This site on an isochorismatase-like domain-containing protein from Pseudomonadota poses a problem of mixed chemistry. Leucines and prolines offer nonpolar surface to bury, but they lie among acidic side chains, serines and a glycine-containing loop, whose polar groups are costly to cover without a partner.

Target sequence: MNTLSDAAECLLLVVDVQQHIAQSIPNKVIKRVVKNTNLLMRAAGILNIPIILTERNPDTLGGTELSILSLIEPKNIFSKTHFSACKNKAIANAIDTAKRSQIVLTGTEAHVSILQTATDLLLRGYTVFVVEDSICARTLENYQNALSRLSRSGAIMTCAESVIFEWVEDSENSKFRKVQSLLN

The starting design, a 70-residue minibinder: MRFSREQTERIAEYLQMRLQSGSSLEFIEEYFRRYRELAADDDDDDDDDDDGDWYVVFDPDDGRFKVRRR

The two are predicted to dock like this:
Amino acid sequence: MNTLSDAAECLLLVVDVQQHIAQSIPNKVIKRVVKNTNLLMRAAGILNIPIILTERNPDTLGGTELSILSLIEPKNIFSKTHFSACKNKAIANAIDTAKRSQIVLTGTEAHVSILQTATDLLLRGYTVFVVEDSICARTLENYQNALSRLSRSGAIMTCAESVIFEWVEDSENSKFRKVQSLLN
Amino acid sequence: MRFSREQTERIAEYLQMRLQSGSSLEFIEEYFRRYRELAADDDDDDDDDDDGDWYVVFDPDDGRFKVRRR
């Protein structure tokens, strides 16, 4: 099993980073998740890594955070009612059609939609990277419990900067300067 | 927060998609209000005006969200 993410094999899956979910999360925590998700999305764009974004019940929980929304084509945004993104047929089909063996997960909430989506992706045979500094929950206790459970379930726990450097691989990569400028 | 023309076009397209899928007017108005609040609360950096300020407007005549330059 490869524990390093690979730009040629990854899909970035951004889960439920929505206005009314964010309102219940401490401001410092959600700002960090939004910043790191934005960073991953911009790096994915430079490196031609596909992005899929989900919204749970957006008519009640609000739309995606604006800076994230501004970085994705709306055709890659899917609504769902399930906590697991994999239980939505259109999302499951979009993931399968992308033909990527590795899924990088960001979003909310760690112990709800992230946990259930990661579990279903692992059962479907994907390698799942959970970006610890790009997921969050309302309470530290639920966040910590989710991290422990995700790790024991076989997800690869990682951080945004590690993913980005793994995608680039080589500091002499012609795209490294563009990606590195995002980190500044 | 300032968005490029391309970013503003993506926001307008998202709002159009939500309208066409039957999202309530209240949901769409909430997005407009929040978008305008972010633009209004930005720092007053004089250099921000050089690229032009891009914004989303709803055209009631054809029922479409459009991108305009201030």

Every structure and outcome here is computed, and none rests on a binding measurement. The binder's first helix lies along target S70, E73 and P74, while its second faces target Q19 and the stretch from D59 to L66. Each mutant is built on the working design, the best so far, and compared with it.

Q7H changes a first-helix glutamine that packs against target S70 and hydrogen-bonds to it. The mutant ranks about the same and is not kept. Histidine retains the packing without the hydrogen bond, so that bond seems dispensable.

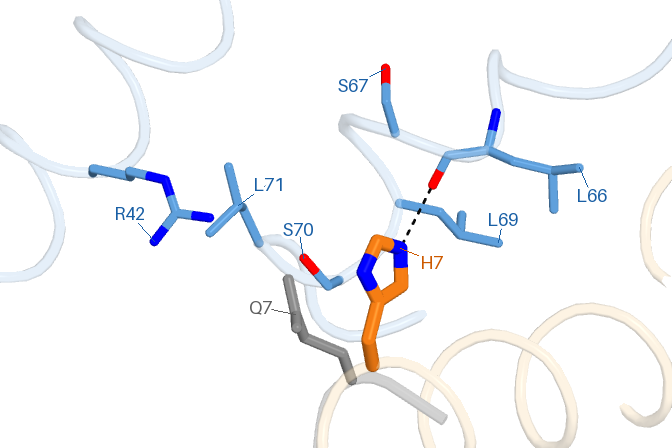
Q7H near target S67, S70 and L71, with the old side chain gray, the new one orange and target residues blue. Here and below, any dashes link polar atoms that lie close in one sampled model; the description keeps to bonds found in a majority of the models.

I11R/F27I alters a first-helix isoleucine resting on target S70 and a second-helix phenylalanine against target D59. The pair ranks worse. R11 meets target L66, I27 stays on D59, and binder Q7 loses its hydrogen bond to S70. A charge beside leucine may be unfavorable, though the two swaps cannot be separated.

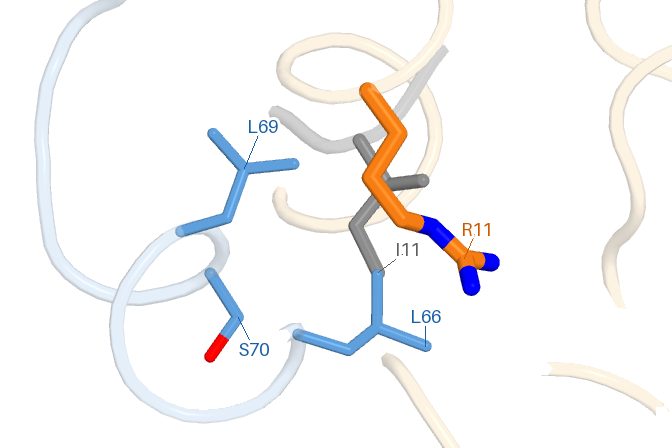
I11R with target L66, L69 and S70.

Y14V shortens a first-helix tyrosine that hydrogen-bonds to target E55 and packs on E55, L69 and I77. The ranking is essentially unchanged, and tyrosine stays. Valine touches target L69, P74 and I77, while binder R18 gains a salt bridge to E55, perhaps making up for the missing hydroxyl.

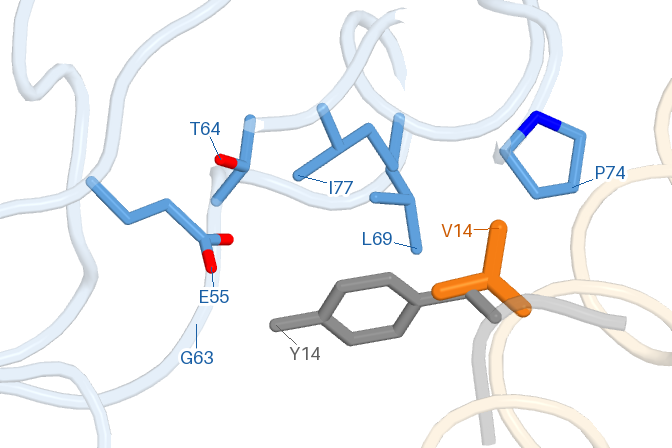
Y14V among target E55, L69, P74 and I77.

Y31S removes a second-helix ring that covers target G63 and L66 and hydrogen-bonds to the T64 backbone. This mutant scores level with the working design and is set aside. Serine only grazes target Q19 and G62, but new contacts elsewhere, including binder F27 on target H20, may compensate.

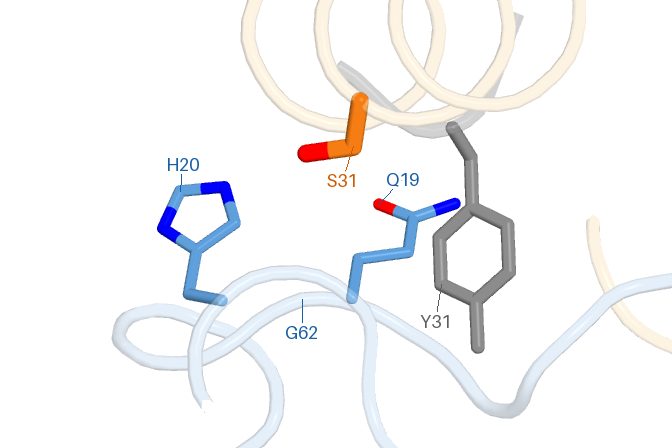
Y31S near target Q19, H20 and G62, with the old binder laid onto the new pose.

M1Y/I11L replaces the terminal methionine, which lies on target S67, and the isoleucine on target S70. It is predicted to bind worse. Y1 finds no lasting contact, L11 just brushes target L66 and L69, and binder R10 loses its salt bridge to target E73. Either swap could be responsible.

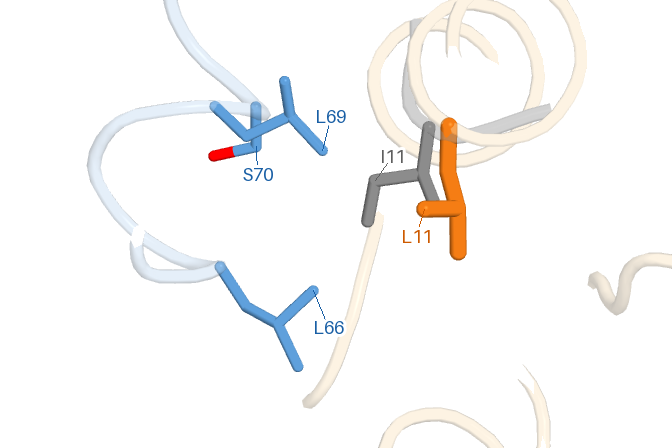
I11L with target L66, L69 and S70.

Y14L puts leucine in place of the tyrosine that reaches target E55, L69 and I77. The mutant ranks far worse, and the prediction gives no reliable binding pose. Since valine is tolerated, losing the ring or hydroxyl is not enough to explain this. Leucine's shape may fit poorly, but there are no contacts to check.

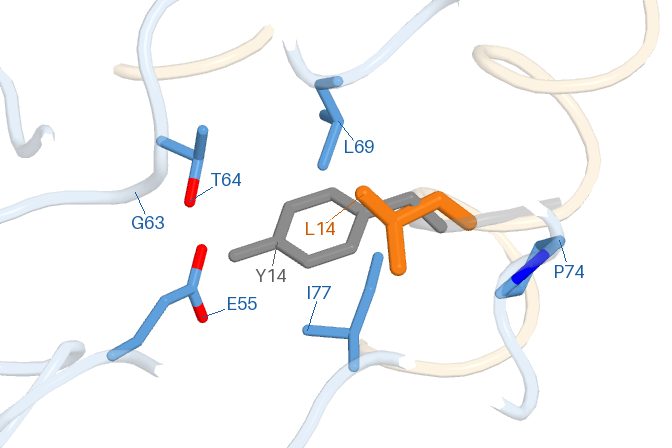
Y14L with target E55, L69, P74 and I77.

M17R changes a first-helix methionine that packs on target P74. It ranks better and becomes the working design. Arginine keeps P74 and extends to target K75, and binder R10 also settles on P74. No salt bridge appears at position 17, so broader packing on this loop is a possible reason.

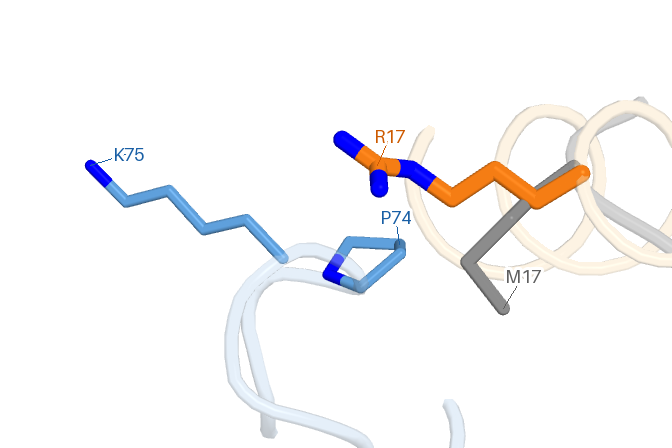
M17R beside target P74 and K75.

F3L trims the phenylalanine in the binder's opening loop, which spans target L66, S67 and S70. The swap is predicted to destabilize the complex. Leucine makes only glancing contact with S70, and binder I11 loses that serine too. The broad ring probably covers this helix surface in a way leucine cannot.

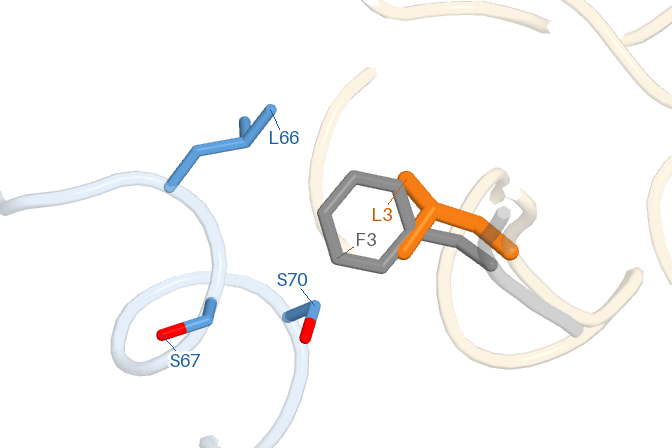
F3L with target L66, S67 and S70.

I11L now comes alone, at an isoleucine that in the working design touches target L66 and S70. It scores far below that design. Leucine scarcely reaches target L66 and L69, and binder F3 loses target S67. The isomers are similarly hydrophobic, so the position of the branch likely matters, and this swap could account for the earlier M1Y/I11L result.

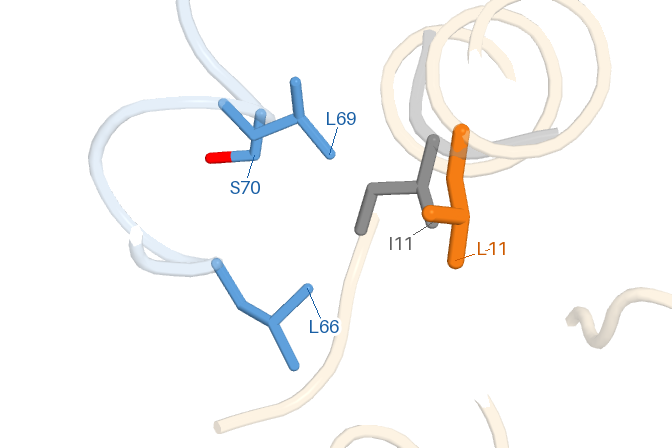
I11L near target L66, L69 and S70.

F3M offers a flexible chain in place of the ring on target L66, S67 and S70. The mutant ranks worse. Methionine only skims L66 and S70, which again suggests that nonpolar character alone is insufficient here.

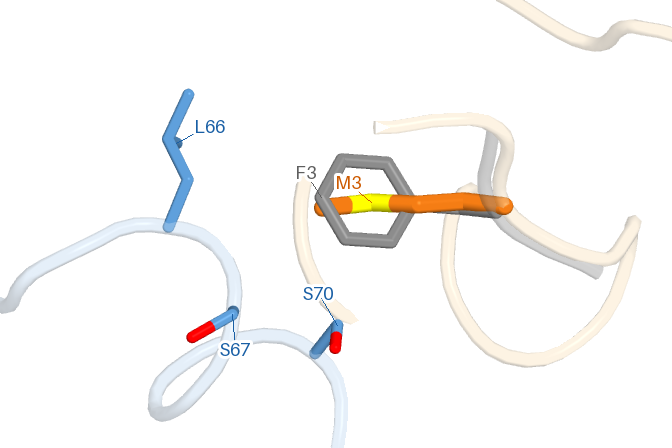
F3M with target L66, S67 and S70.

F3M/Y31N repeats that swap and also replaces the tyrosine lying on target G62, G63 and L66 and bonded to the T64 backbone. The combination scores below the working design. M3 packs only on L66, while N31 touches G62 and hydrogen-bonds to target Q19 and the G63 backbone. F3M alone is already unfavorable, so the asparagine cannot be blamed, though its bonds do not rescue the pair.

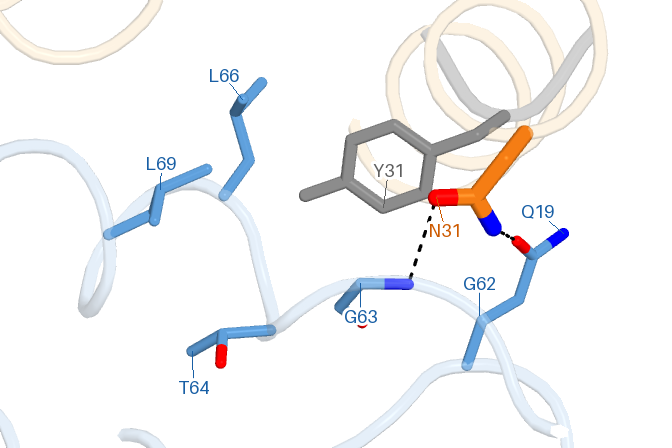
Y31N among target Q19, G62, G63, T64 and L66.

R17Y exchanges the arginine on target P74 and K75 for an aromatic residue. It is predicted to bind better and is carried forward. Yet tyrosine holds no steady contact with the target, so its own contacts do not explain the gain. The benefit may be indirect, as binder R18 pairs with target E55, Q7 reaches target L71 and F27 reaches target G62.

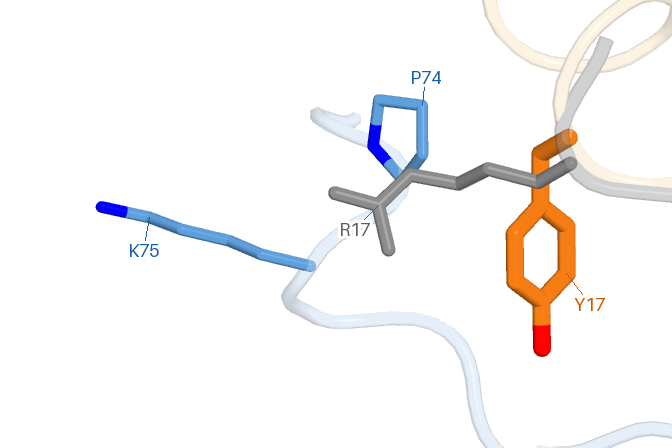
R17Y beside target P74 and K75.

F27R/R34K changes two second-helix residues: the phenylalanine on target P58, G62 and G63, and an arginine loosely near target Q19, H20, Q23 and L66. This mutant ranks worse. R27 trades its packing for a hydrogen bond to the target D59 backbone, K34 hardly meets Q19, and the bridge from binder R18 to target E55 disappears. Loss of the ring is a plausible cause, but neither swap is isolated.

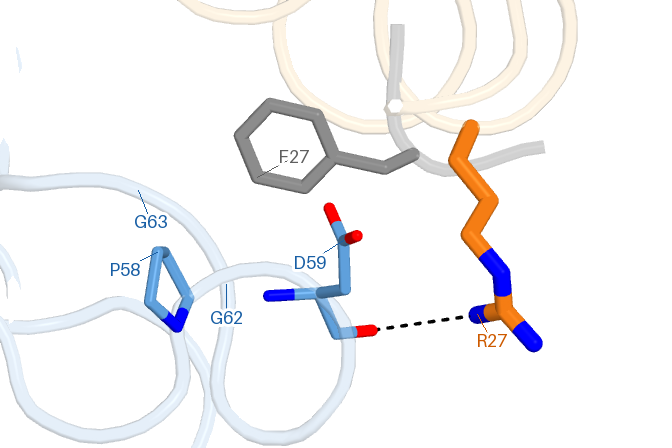
F27R with target P58, D59, G62 and G63.

Y17R/R34Y returns arginine to the position where tyrosine has no steady partner, and replaces the arginine that grazes target Q19, H20, Q23 and L66. The pair is predicted to stabilize the complex and becomes the working design. R17 regains target P74 and K75, while Y34 packs on Q19 and L66 and hydrogen-bonds to the L66 backbone. This sequence differs from the earlier, lower-ranked M17R design only by R34Y, which points to that tyrosine. It probably turns a loose approach into a well-seated contact.

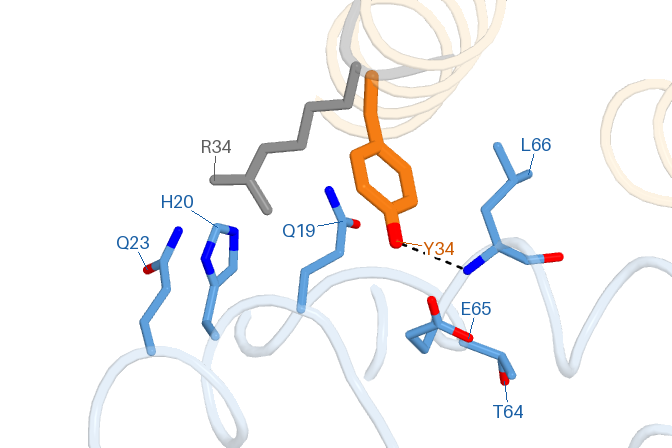
R34Y near target Q19, H20, T64, E65 and L66.

K66R alters a lysine in the binder's second strand that has no stable target contact. It ranks about the same and is not adopted. Arginine is no more engaged, as expected of a conservative swap away from the site.

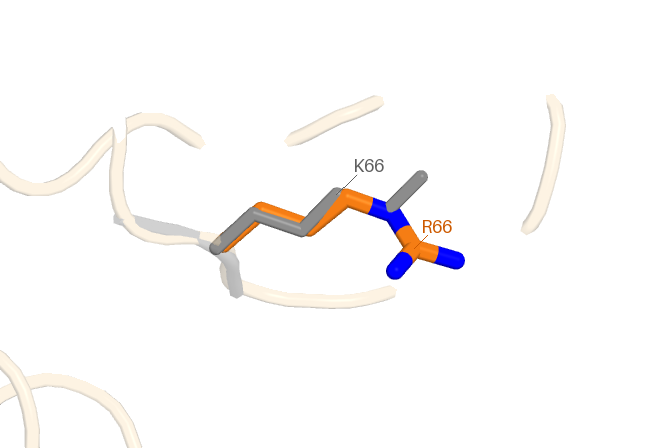
K66R, with no target residue close enough to draw.

R18Y/F27Y replaces a first-helix arginine that salt-bridges to target E55, packs on P58 and hydrogen-bonds to S79, along with the phenylalanine covering target P58, D59, G62 and G63. The mutant is predicted to bind far worse. Y18 keeps P58 and bonds to the G63 backbone, while Y27 is left with a hydrogen bond to the P58 backbone. Both the lost charge pair and the lost ring packing could contribute.

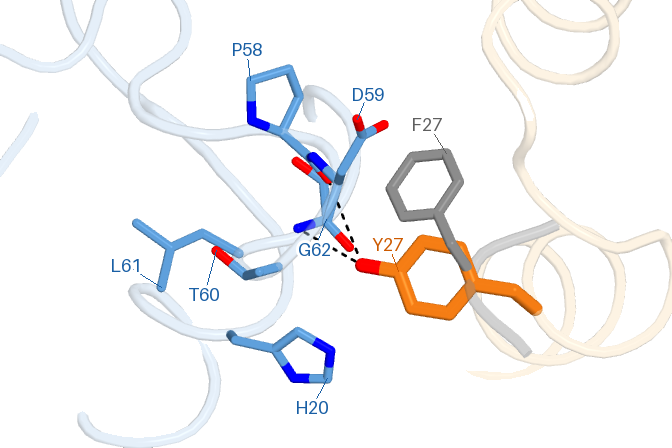
F27Y near target H20, P58, D59 and G62, with the old binder laid onto the new pose.

W54Y changes a tryptophan in the binder's first strand, with no persistent target contact. The ranking hardly moves, and tryptophan remains. Tyrosine likewise stays clear of the target, which likely explains the indifference.

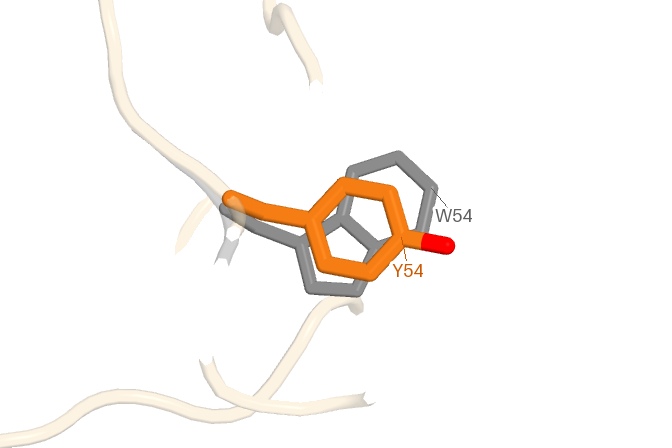
W54Y, with no target residue close enough to draw.

E9R reverses the charge of a first-helix glutamate that has no steady partner on the target. It scores on a par with the working design and is not kept. R9 does form a salt bridge with target E73, but binder R10 already pairs with that carboxylate, so another bridge may add little.

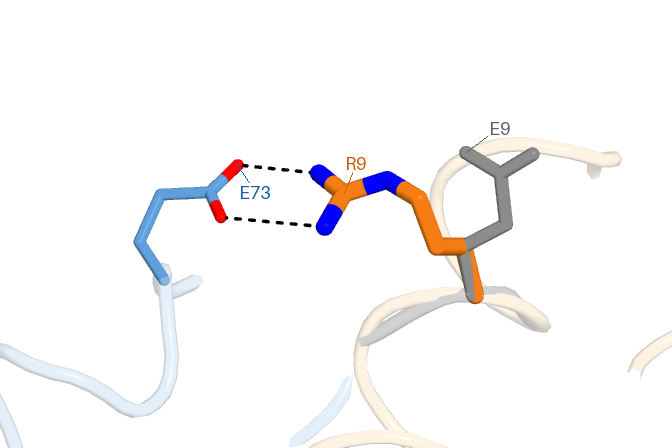
E9R beside target E73.

The best design overall is the one from Y17R/R34Y, which differs from the start by M17R/R34Y. It ranks far better than the start, and its interface is predicted with confidence.

Final sequence: MRFSREQTERIAEYLQRRLQSGSSLEFIEEYFRYYRELAADDDDDDDDDDDGDWYVVFDPDDGRFKVRRR

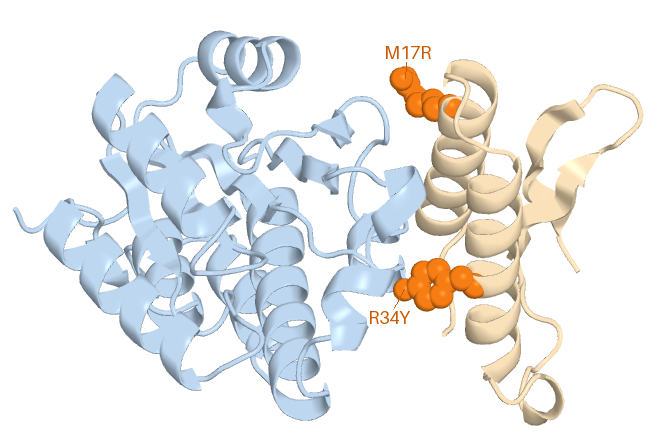
The final complex, with the target pale blue, the binder pale orange and the side chains that differ from the start as orange spheres.

For this target, the predictions favor shaped nonpolar cover of the helix bearing L66, L69 and S70. On the binder, that means phenylalanine at position 3, isoleucine at 11 and tyrosine at 34, which also hydrogen-bonds to the target backbone. Binder Y31, Y35 and L38 add packing on target L66, although position 31 tolerates serine. Position 14 accepts tyrosine or valine against target L69 and I77, and at 17 both arginine and tyrosine rank above methionine.

The favored design also keeps binder R10 and R18 paired with target E73 and E55, and binder F27 over target P58 to G63, though none of these is tested by a single swap. The clearest things to avoid are leucine at binder positions 11 and 14, leucine or methionine at 3, and the R18Y/F27Y combination. Little gain is predicted from another salt bridge to target E73 or from conservative swaps at binder strand positions 54 and 66.